# Reading a nanobody's interface with a YlzJ-like protein

The target is a YlzJ-like protein from Paenibacillaceae.

Target sequence: MSNMHELKMAVTLEHHVVLTLEDGNSIVGLPKWGHRPEKVQIRTVEGAVWVMLEEIKHVTRIIPMQF

Starting nanobody, numbered sequentially along its chain: DVQLQASGGGSVQAGGSLRLSCVASQNIENFFGMGWYRQVPGSQRERVALIADGRIYYAGSVEGRFTISRDNAKNSIYLQMNNLKPEDSAVYYCRATEWGDYWGQGTQVTVSS

All structures and effects here are computed rather than measured, with each outcome drawn from a comparison of predicted interfaces.

## 1. What does L50Y do in CDR2?

It is predicted to be strongly deleterious. The binder's L50 rests against target T12, whereas the tyrosine mutant cannot be placed on the target with confidence. A long, rigid ring may fit poorly in the space that leucine occupies. The starting sequence remains the best design so far.

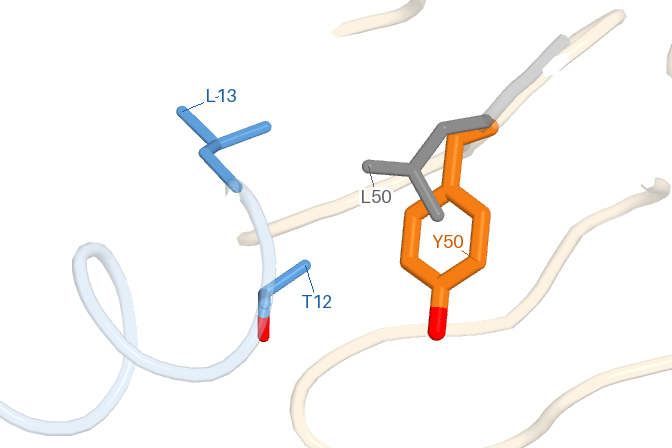
L50Y beside target T12 and L13, with the old side chain in gray, the new one in orange and target residues in blue. The close-ups each come from a single predicted structure, whose polar contacts are dashed; only those that persist from model to model count as bonds in the text.

## 2. How does R95M in CDR3 fare?

Predicted binding is weaker, so arginine stays. The binder's R95 lies against target T12 and hydrogen-bonds to the backbone of target V11 and T12, near the end of a helix. Methionine offers a long, flexible chain but cannot donate those bonds, which may be why the mutant has no reliable modelled position.

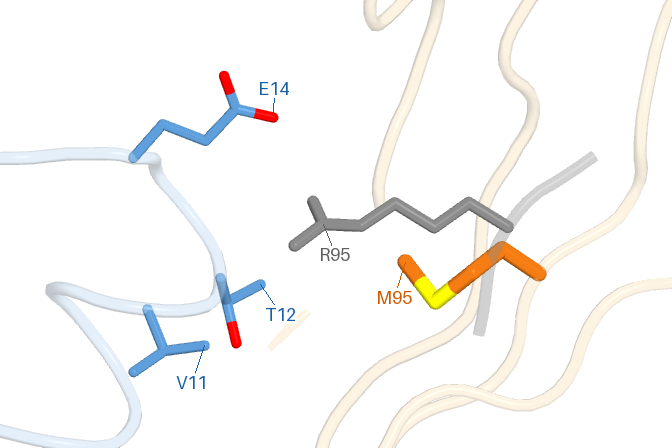
R95M with target V11, T12 and E14.

## 3. What happens with M34I in CDR1 and A52V in CDR2?

This mutant is a better predicted binder and becomes the best design so far. The binder's A52 only grazes target T12, while valine reaches M9, T12 and L13 on the same helix. Binder L50 loses its contact with target T12, and binder D53 its contact with target M9.

Valine plausibly fills a hydrophobic gap that alanine leaves open. Binder position 34 makes no lasting target contact in either form, but it could act indirectly, so the credit belongs to the pair.

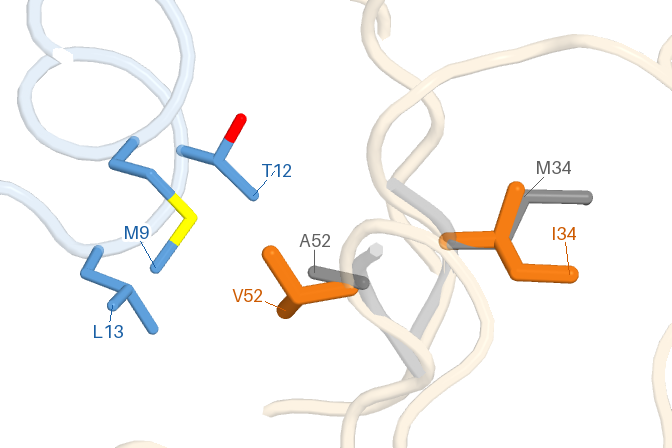
A52V and M34I, with target M9, T12 and L13.

## 4. What is the effect of L50P in CDR2?

The substitution is predicted to be deleterious and is dropped. The binder's L50 now sits against target F67, a contact that proline does not keep. Binder R47 also loses its hydrogen bond to the backbone of target L13, although binder T97 gains one to target T12. Proline is short and constrains the backbone, and either property could disturb the fit.

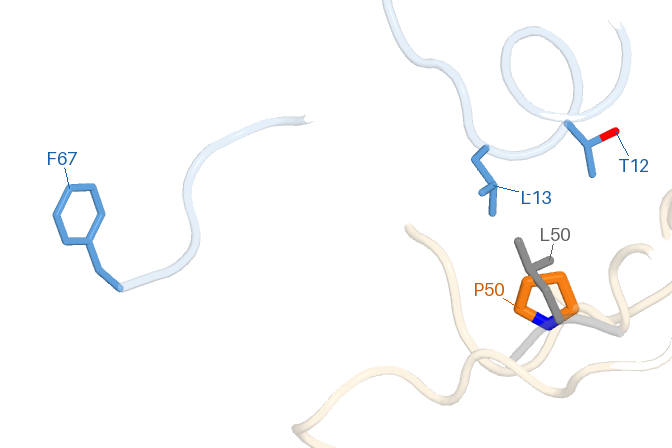
L50P near target T12, L13 and F67.

## 5. How do L50F and D53E work together in CDR2?

Predicted affinity is lower, and neither is kept. Phenylalanine at binder position 50 meets target T12 in place of F67. The binder's E53 preserves the aspartate's hydrogen bond to target H5 and also leans against that histidine. Since this bond survives, the altered packing at position 50 is the more tempting explanation, though the pair does not separate the two effects.

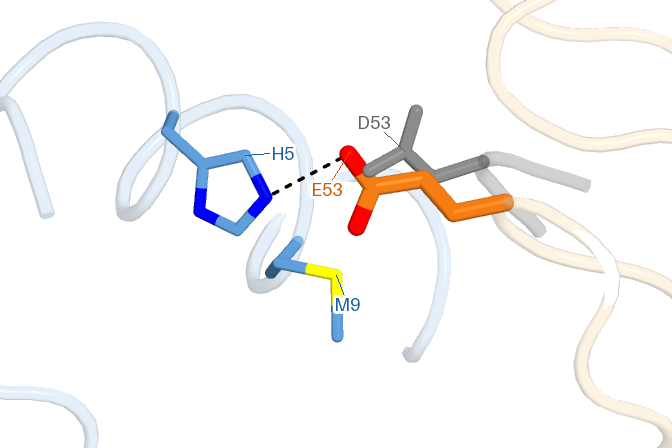
D53E with target H5 and M9.

## 6. What follows from F32D in CDR1 and A59L in CDR2?

The mutant is a much poorer predicted binder and is set aside. The binder's F32 spreads across target H5, K8, M9 and T12, while its A59 just brushes target F67. With both replaced, the arrangement of the complex is uncertain. Putting a small, charged group on that helix face probably sacrifices hydrophobic packing, but the larger residue at 59 may contribute too.

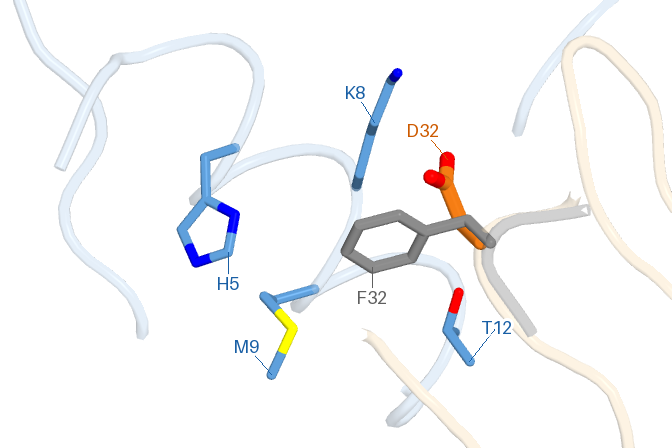
F32D against target H5, K8, M9 and T12.

## 7. What does W99D do in CDR3?

It is predicted to be beneficial, and the best design so far now carries it along with M34I and A52V. The binder's W99 contacts target M4, K8, W33 and P37 and forms a backbone hydrogen bond with target H35. Aspartate merely skims target W33 and G34.

Binder E98 also loses its salt bridge to target K8 and its backbone bond to target W33, while binder T97 gains a hydrogen bond to target T12. So much lost contact does not readily explain a gain. Perhaps the smaller residue lets the loop settle better against the helix.

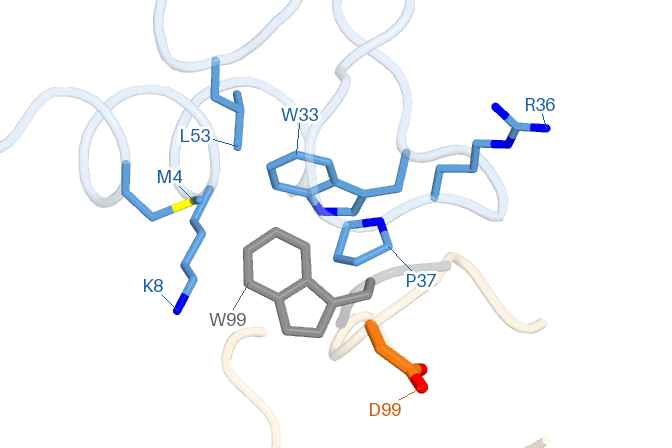
W99D among target M4, K8, W33, R36, P37 and L53.

## 8. Where do D53P and Y58D in CDR2 lead?

Predicted binding is far weaker, and both are discarded. Proline cannot make the hydrogen bond from binder D53 to target H5, and aspartate gives up the light touch of binder Y58 on target F67. In the binder's framework, Y37 loses its hydrogen bond to target E14 and R47 its bond to the backbone of target L13. New contacts with target T12 evidently do not compensate, suggesting that the disturbance spreads beyond the changed loop.

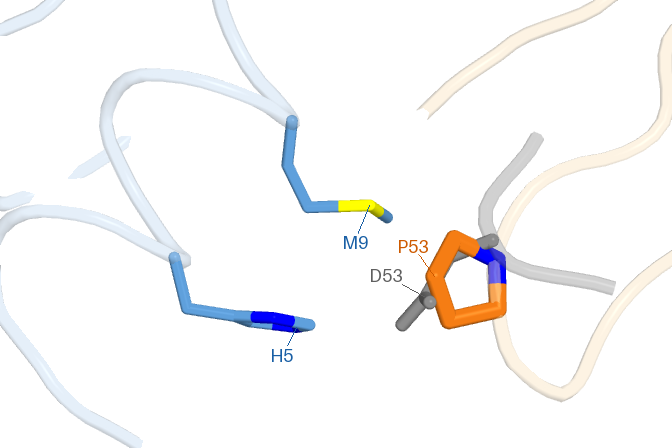
D53P near target H5 and M9.

## 9. What comes of Y57F in CDR2 with D99E in CDR3?

Together they are predicted to be strongly deleterious, so neither goes forward. The binder's F57 lies against target L13 and F67 just as tyrosine does, and its E99 skims target W33 and G34 just as aspartate does. Elsewhere, binder T97 loses its hydrogen bond to target T12, and binder Y37 and R95 lose packing against target E14 and T12, respectively. The contacts do not reveal why two such conservative substitutions cost so much.

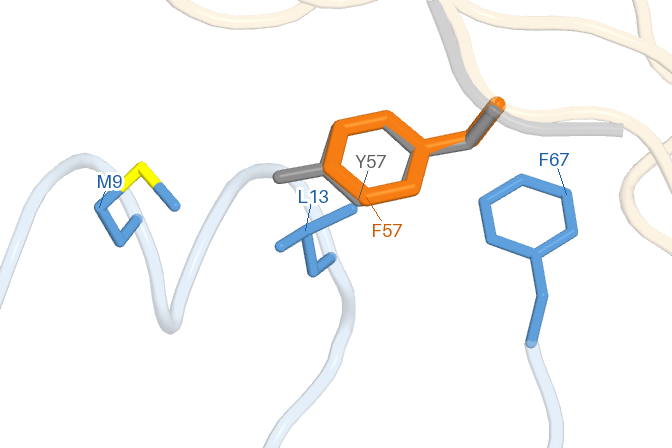
Y57F with target M9, L13 and F67.

## 10. How does the binder respond to V52Q in CDR2 and R95L in CDR3?

Predicted affinity falls sharply, and the pair is rejected. The binder's V52 nestles against target T12 and L13, while its R95 bonds to the backbone of target V11 and T12. The mutant finds no dependable placement. Glutamine brings a polar group to a largely hydrophobic spot, and leucine, like methionine earlier, lacks arginine's hydrogen-bond donors. Either could be responsible.

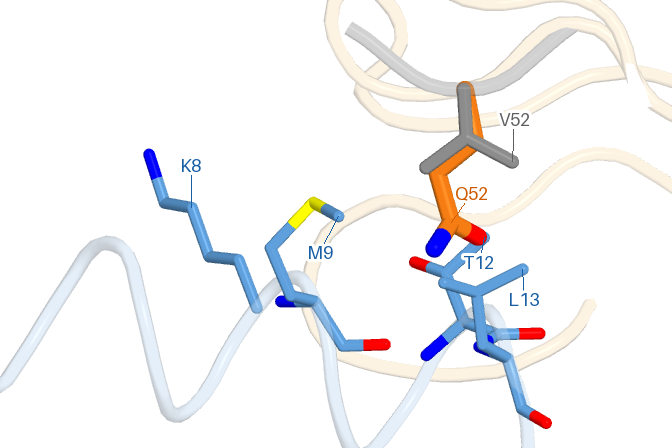
V52Q laid onto the earlier design's pose, with target K8, M9, T12 and L13.

## 11. What do L50V and Y58I change in CDR2?

They make a far poorer predicted binder and are not retained. Valine at binder position 50 no longer reaches target F67 and only brushes L13, while binder I58 has no regular contact. Binder Y37 trades its hydrogen bond to target E14 for one to the backbone of T12, and binder R95 comes near the similarly charged target K32. The interface appears to shift. Every mutant so far that replaces binder L50 fares worse, hinting that leucine's particular shape matters.

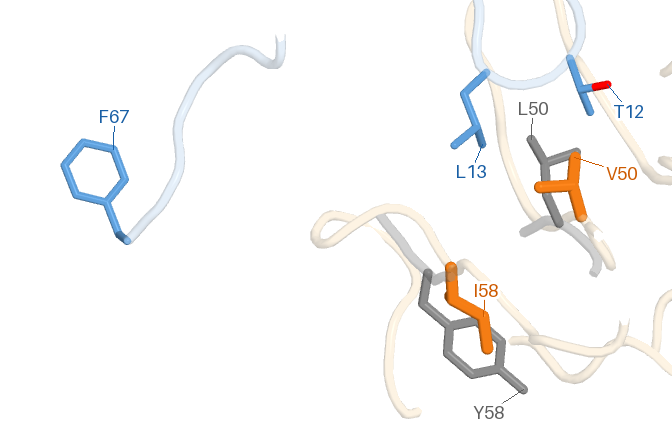
L50V and Y58I, with target T12, L13 and F67.

## 12. What about Y58M in CDR2 with D101R in CDR3?

Predicted binding is weaker, leaving the best design so far unchanged. The binder's M58 grazes target F67 as tyrosine does, and its R101 makes a faint contact with target H35 that aspartate lacks. However, binder Y37 loses its hold on target E14, and binder R95 its hydrogen bond to the backbone of target V11. These indirect losses may account for the result, but cannot be assigned to either substitution.

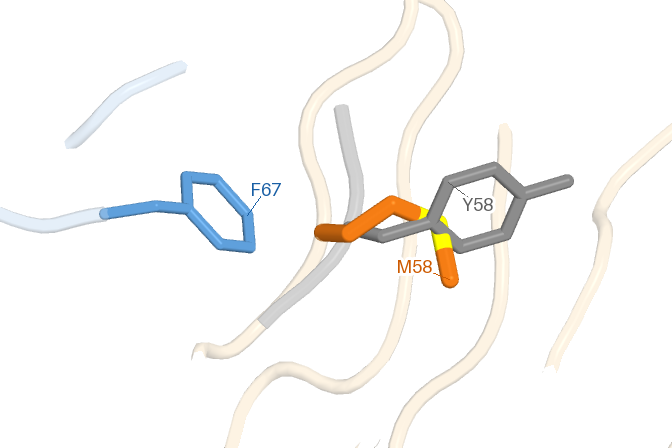
Y58M beside target F67.

## 13. How do F32L in CDR1 and T97D in CDR3 fare together?

The combination is predicted to be highly deleterious and is dropped. The binder's F32 covers target H5, K8 and M9, and its T97 hydrogen-bonds to target T12. The mutant's position on the target cannot be trusted. Leucine keeps hydrophobic character, whereas aspartate introduces a charge that may be costly to bury. This mutant alone cannot tell their effects apart.

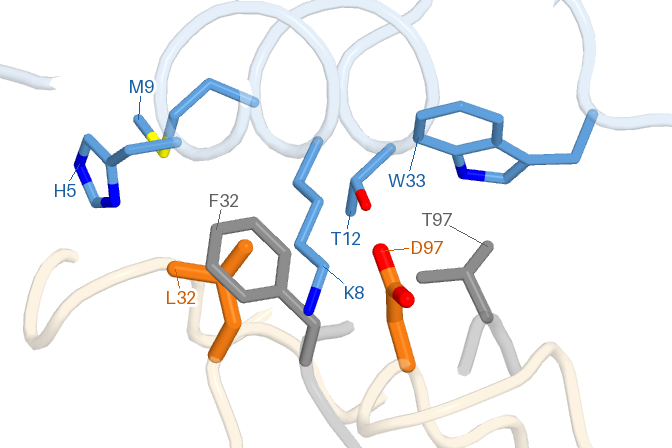
F32L and T97D, with target H5, K8, M9, T12 and W33.

## 14. What happens when those positions take F32Q and T97L?

Predicted affinity is again much lower, and neither is carried forward. No convincing arrangement of the complex emerges. Glutamine puts a polar amide where binder F32 covers the target helix, and leucine removes the hydroxyl through which binder T97 can bond to target T12. Each substitution plausibly mismatches its surroundings.

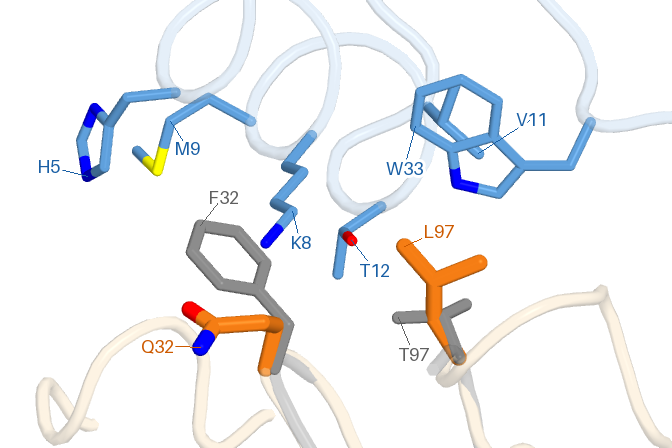
F32Q and T97L laid onto the earlier design's pose, with target H5, K8, M9, V11, T12 and W33.

## 15. What does Y57G do in CDR2?

Much weaker binding is predicted, so tyrosine stays. The binder's Y57 spans target L13 and F67, and glycine, having no side chain, loses both. Binder L50 moves from target F67 to T12, and binder Y37 lets go of target E14. The ring seems to help hold this region together, although glycine's flexibility may add to the damage.

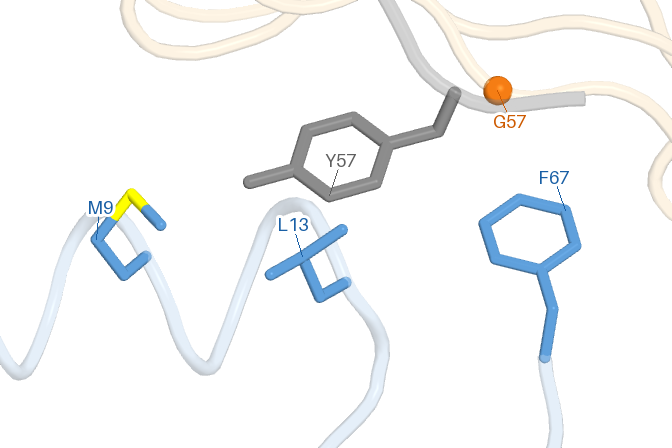
Y57G near target M9, L13 and F67.

## 16. What is the result of Y57N and A59S in CDR2?

This is a much poorer predicted binder, and it is set aside. The binder's N57 fails to keep the tyrosine's contacts with target L13 and F67, and its S59 loses alanine's slight contact with target F67. As with glycine, binder L50 leaves target F67 and binder Y37 loses its bond to target E14. Small polar residues appear ill suited to this hydrophobic patch, though the individual effects are unresolved.

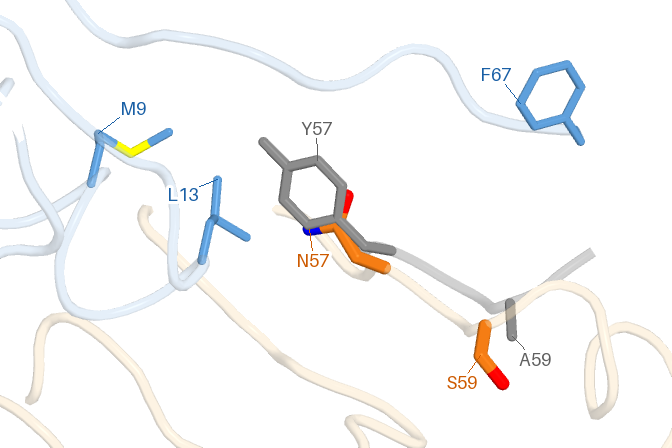
Y57N and A59S, with target M9, L13 and F67.

## 17. What do E29S and F31L do in CDR1?

Predicted binding is stronger, and both join the best design so far. Neither binder position touches the target consistently, before or after. The visible change is the return of the salt bridge between binder E98 and target K8. The pair might alter how CDR1 supports CDR3, but the contacts establish neither that mechanism nor which substitution matters.

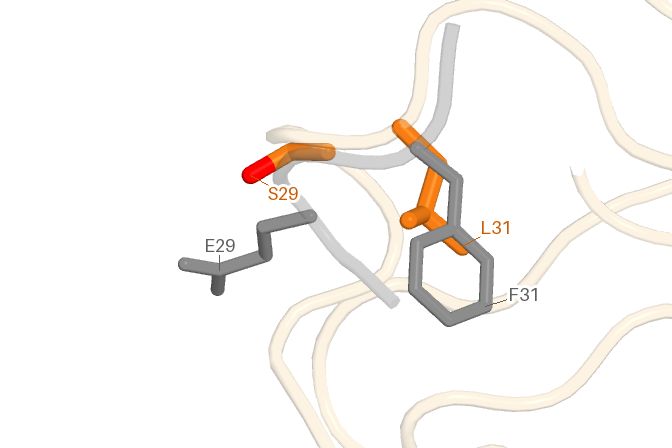
E29S and F31L, with no target residue close enough to be drawn.

## 18. What does F32L in CDR1 do by itself?

It is predicted to be neutral and is not adopted. The binder's L32 keeps the contacts with target K8 and M9 but loses H5, while binder V52 and D53 pick up target M9. A hydrophobic side chain without a ring thus seems adequate here. This points to T97D as the likelier cause of the loss in mutant 13, although CDR1 has changed since then.

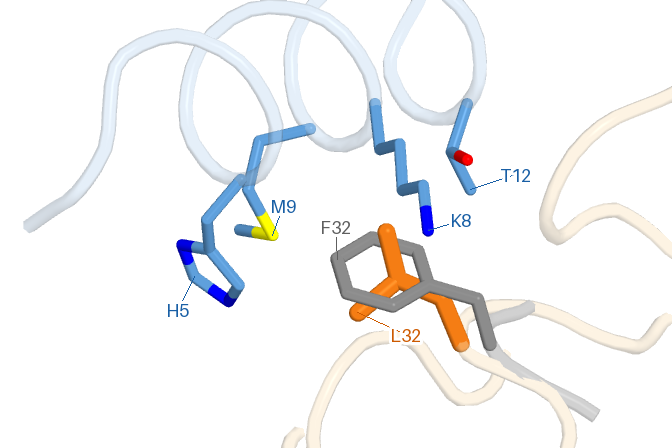
F32L against target H5, K8, M9 and T12.

## What does this target want from a binder?

The best design overall carries E29S, F31L, M34I, A52V and W99D. Its predicted binding is far stronger than that of the starting nanobody, and its interface is modelled with confidence.

Final sequence: DVQLQASGGGSVQAGGSLRLSCVASQNISNLFGIGWYRQVPGSQRERVALIVDGRIYYAGSVEGRFTISRDNAKNSIYLQMNNLKPEDSAVYYCRATEDGDYWGQGTQVTVSS

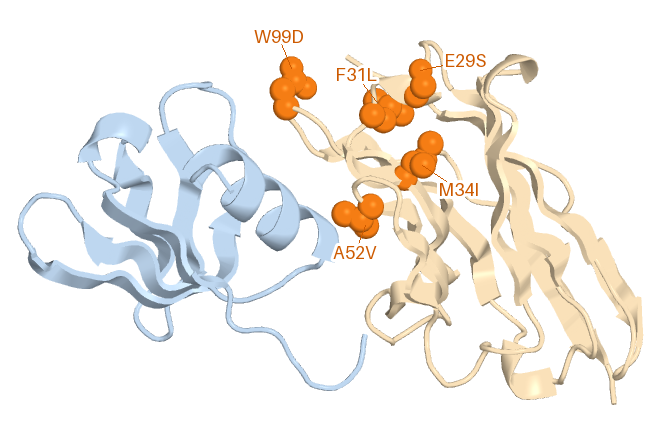
The whole final complex, with the target in pale blue, the binder in pale orange and side chains that differ from the start as orange spheres.

The predictions favor hydrophobic cover over the target's helix and F67. On the binder, that means phenylalanine or leucine at 32 against target K8 and M9, and valine at 52 against target T12 and L13. It also means leucine at 50 against target F67, and tyrosine at 57 spanning target L13 and F67.

Polar contacts complete the modelled interface. Binder R95 bonds to the backbone of target V11 and T12, binder T97 to target T12, and binder D53 to target H5, while binder E98 pairs with target K8. Framework residues Y37 and R47 engage target E14, with R47 also bonding to the backbone of target L13 and F67. Neither is substituted, but several poorer predicted binders lose the Y37 bond.

The predictions argue against resizing binder L50, removing the ring at 57 or putting a nonpolar residue at 95. With less certainty, because the evidence comes from paired substitutions, they also disfavor polar residues at binder positions 32 and 52 and the replacement of D53, Y58 or T97. More contact is not always preferred: at binder position 99, a small aspartate is favored over a tryptophan that touches much more of the target.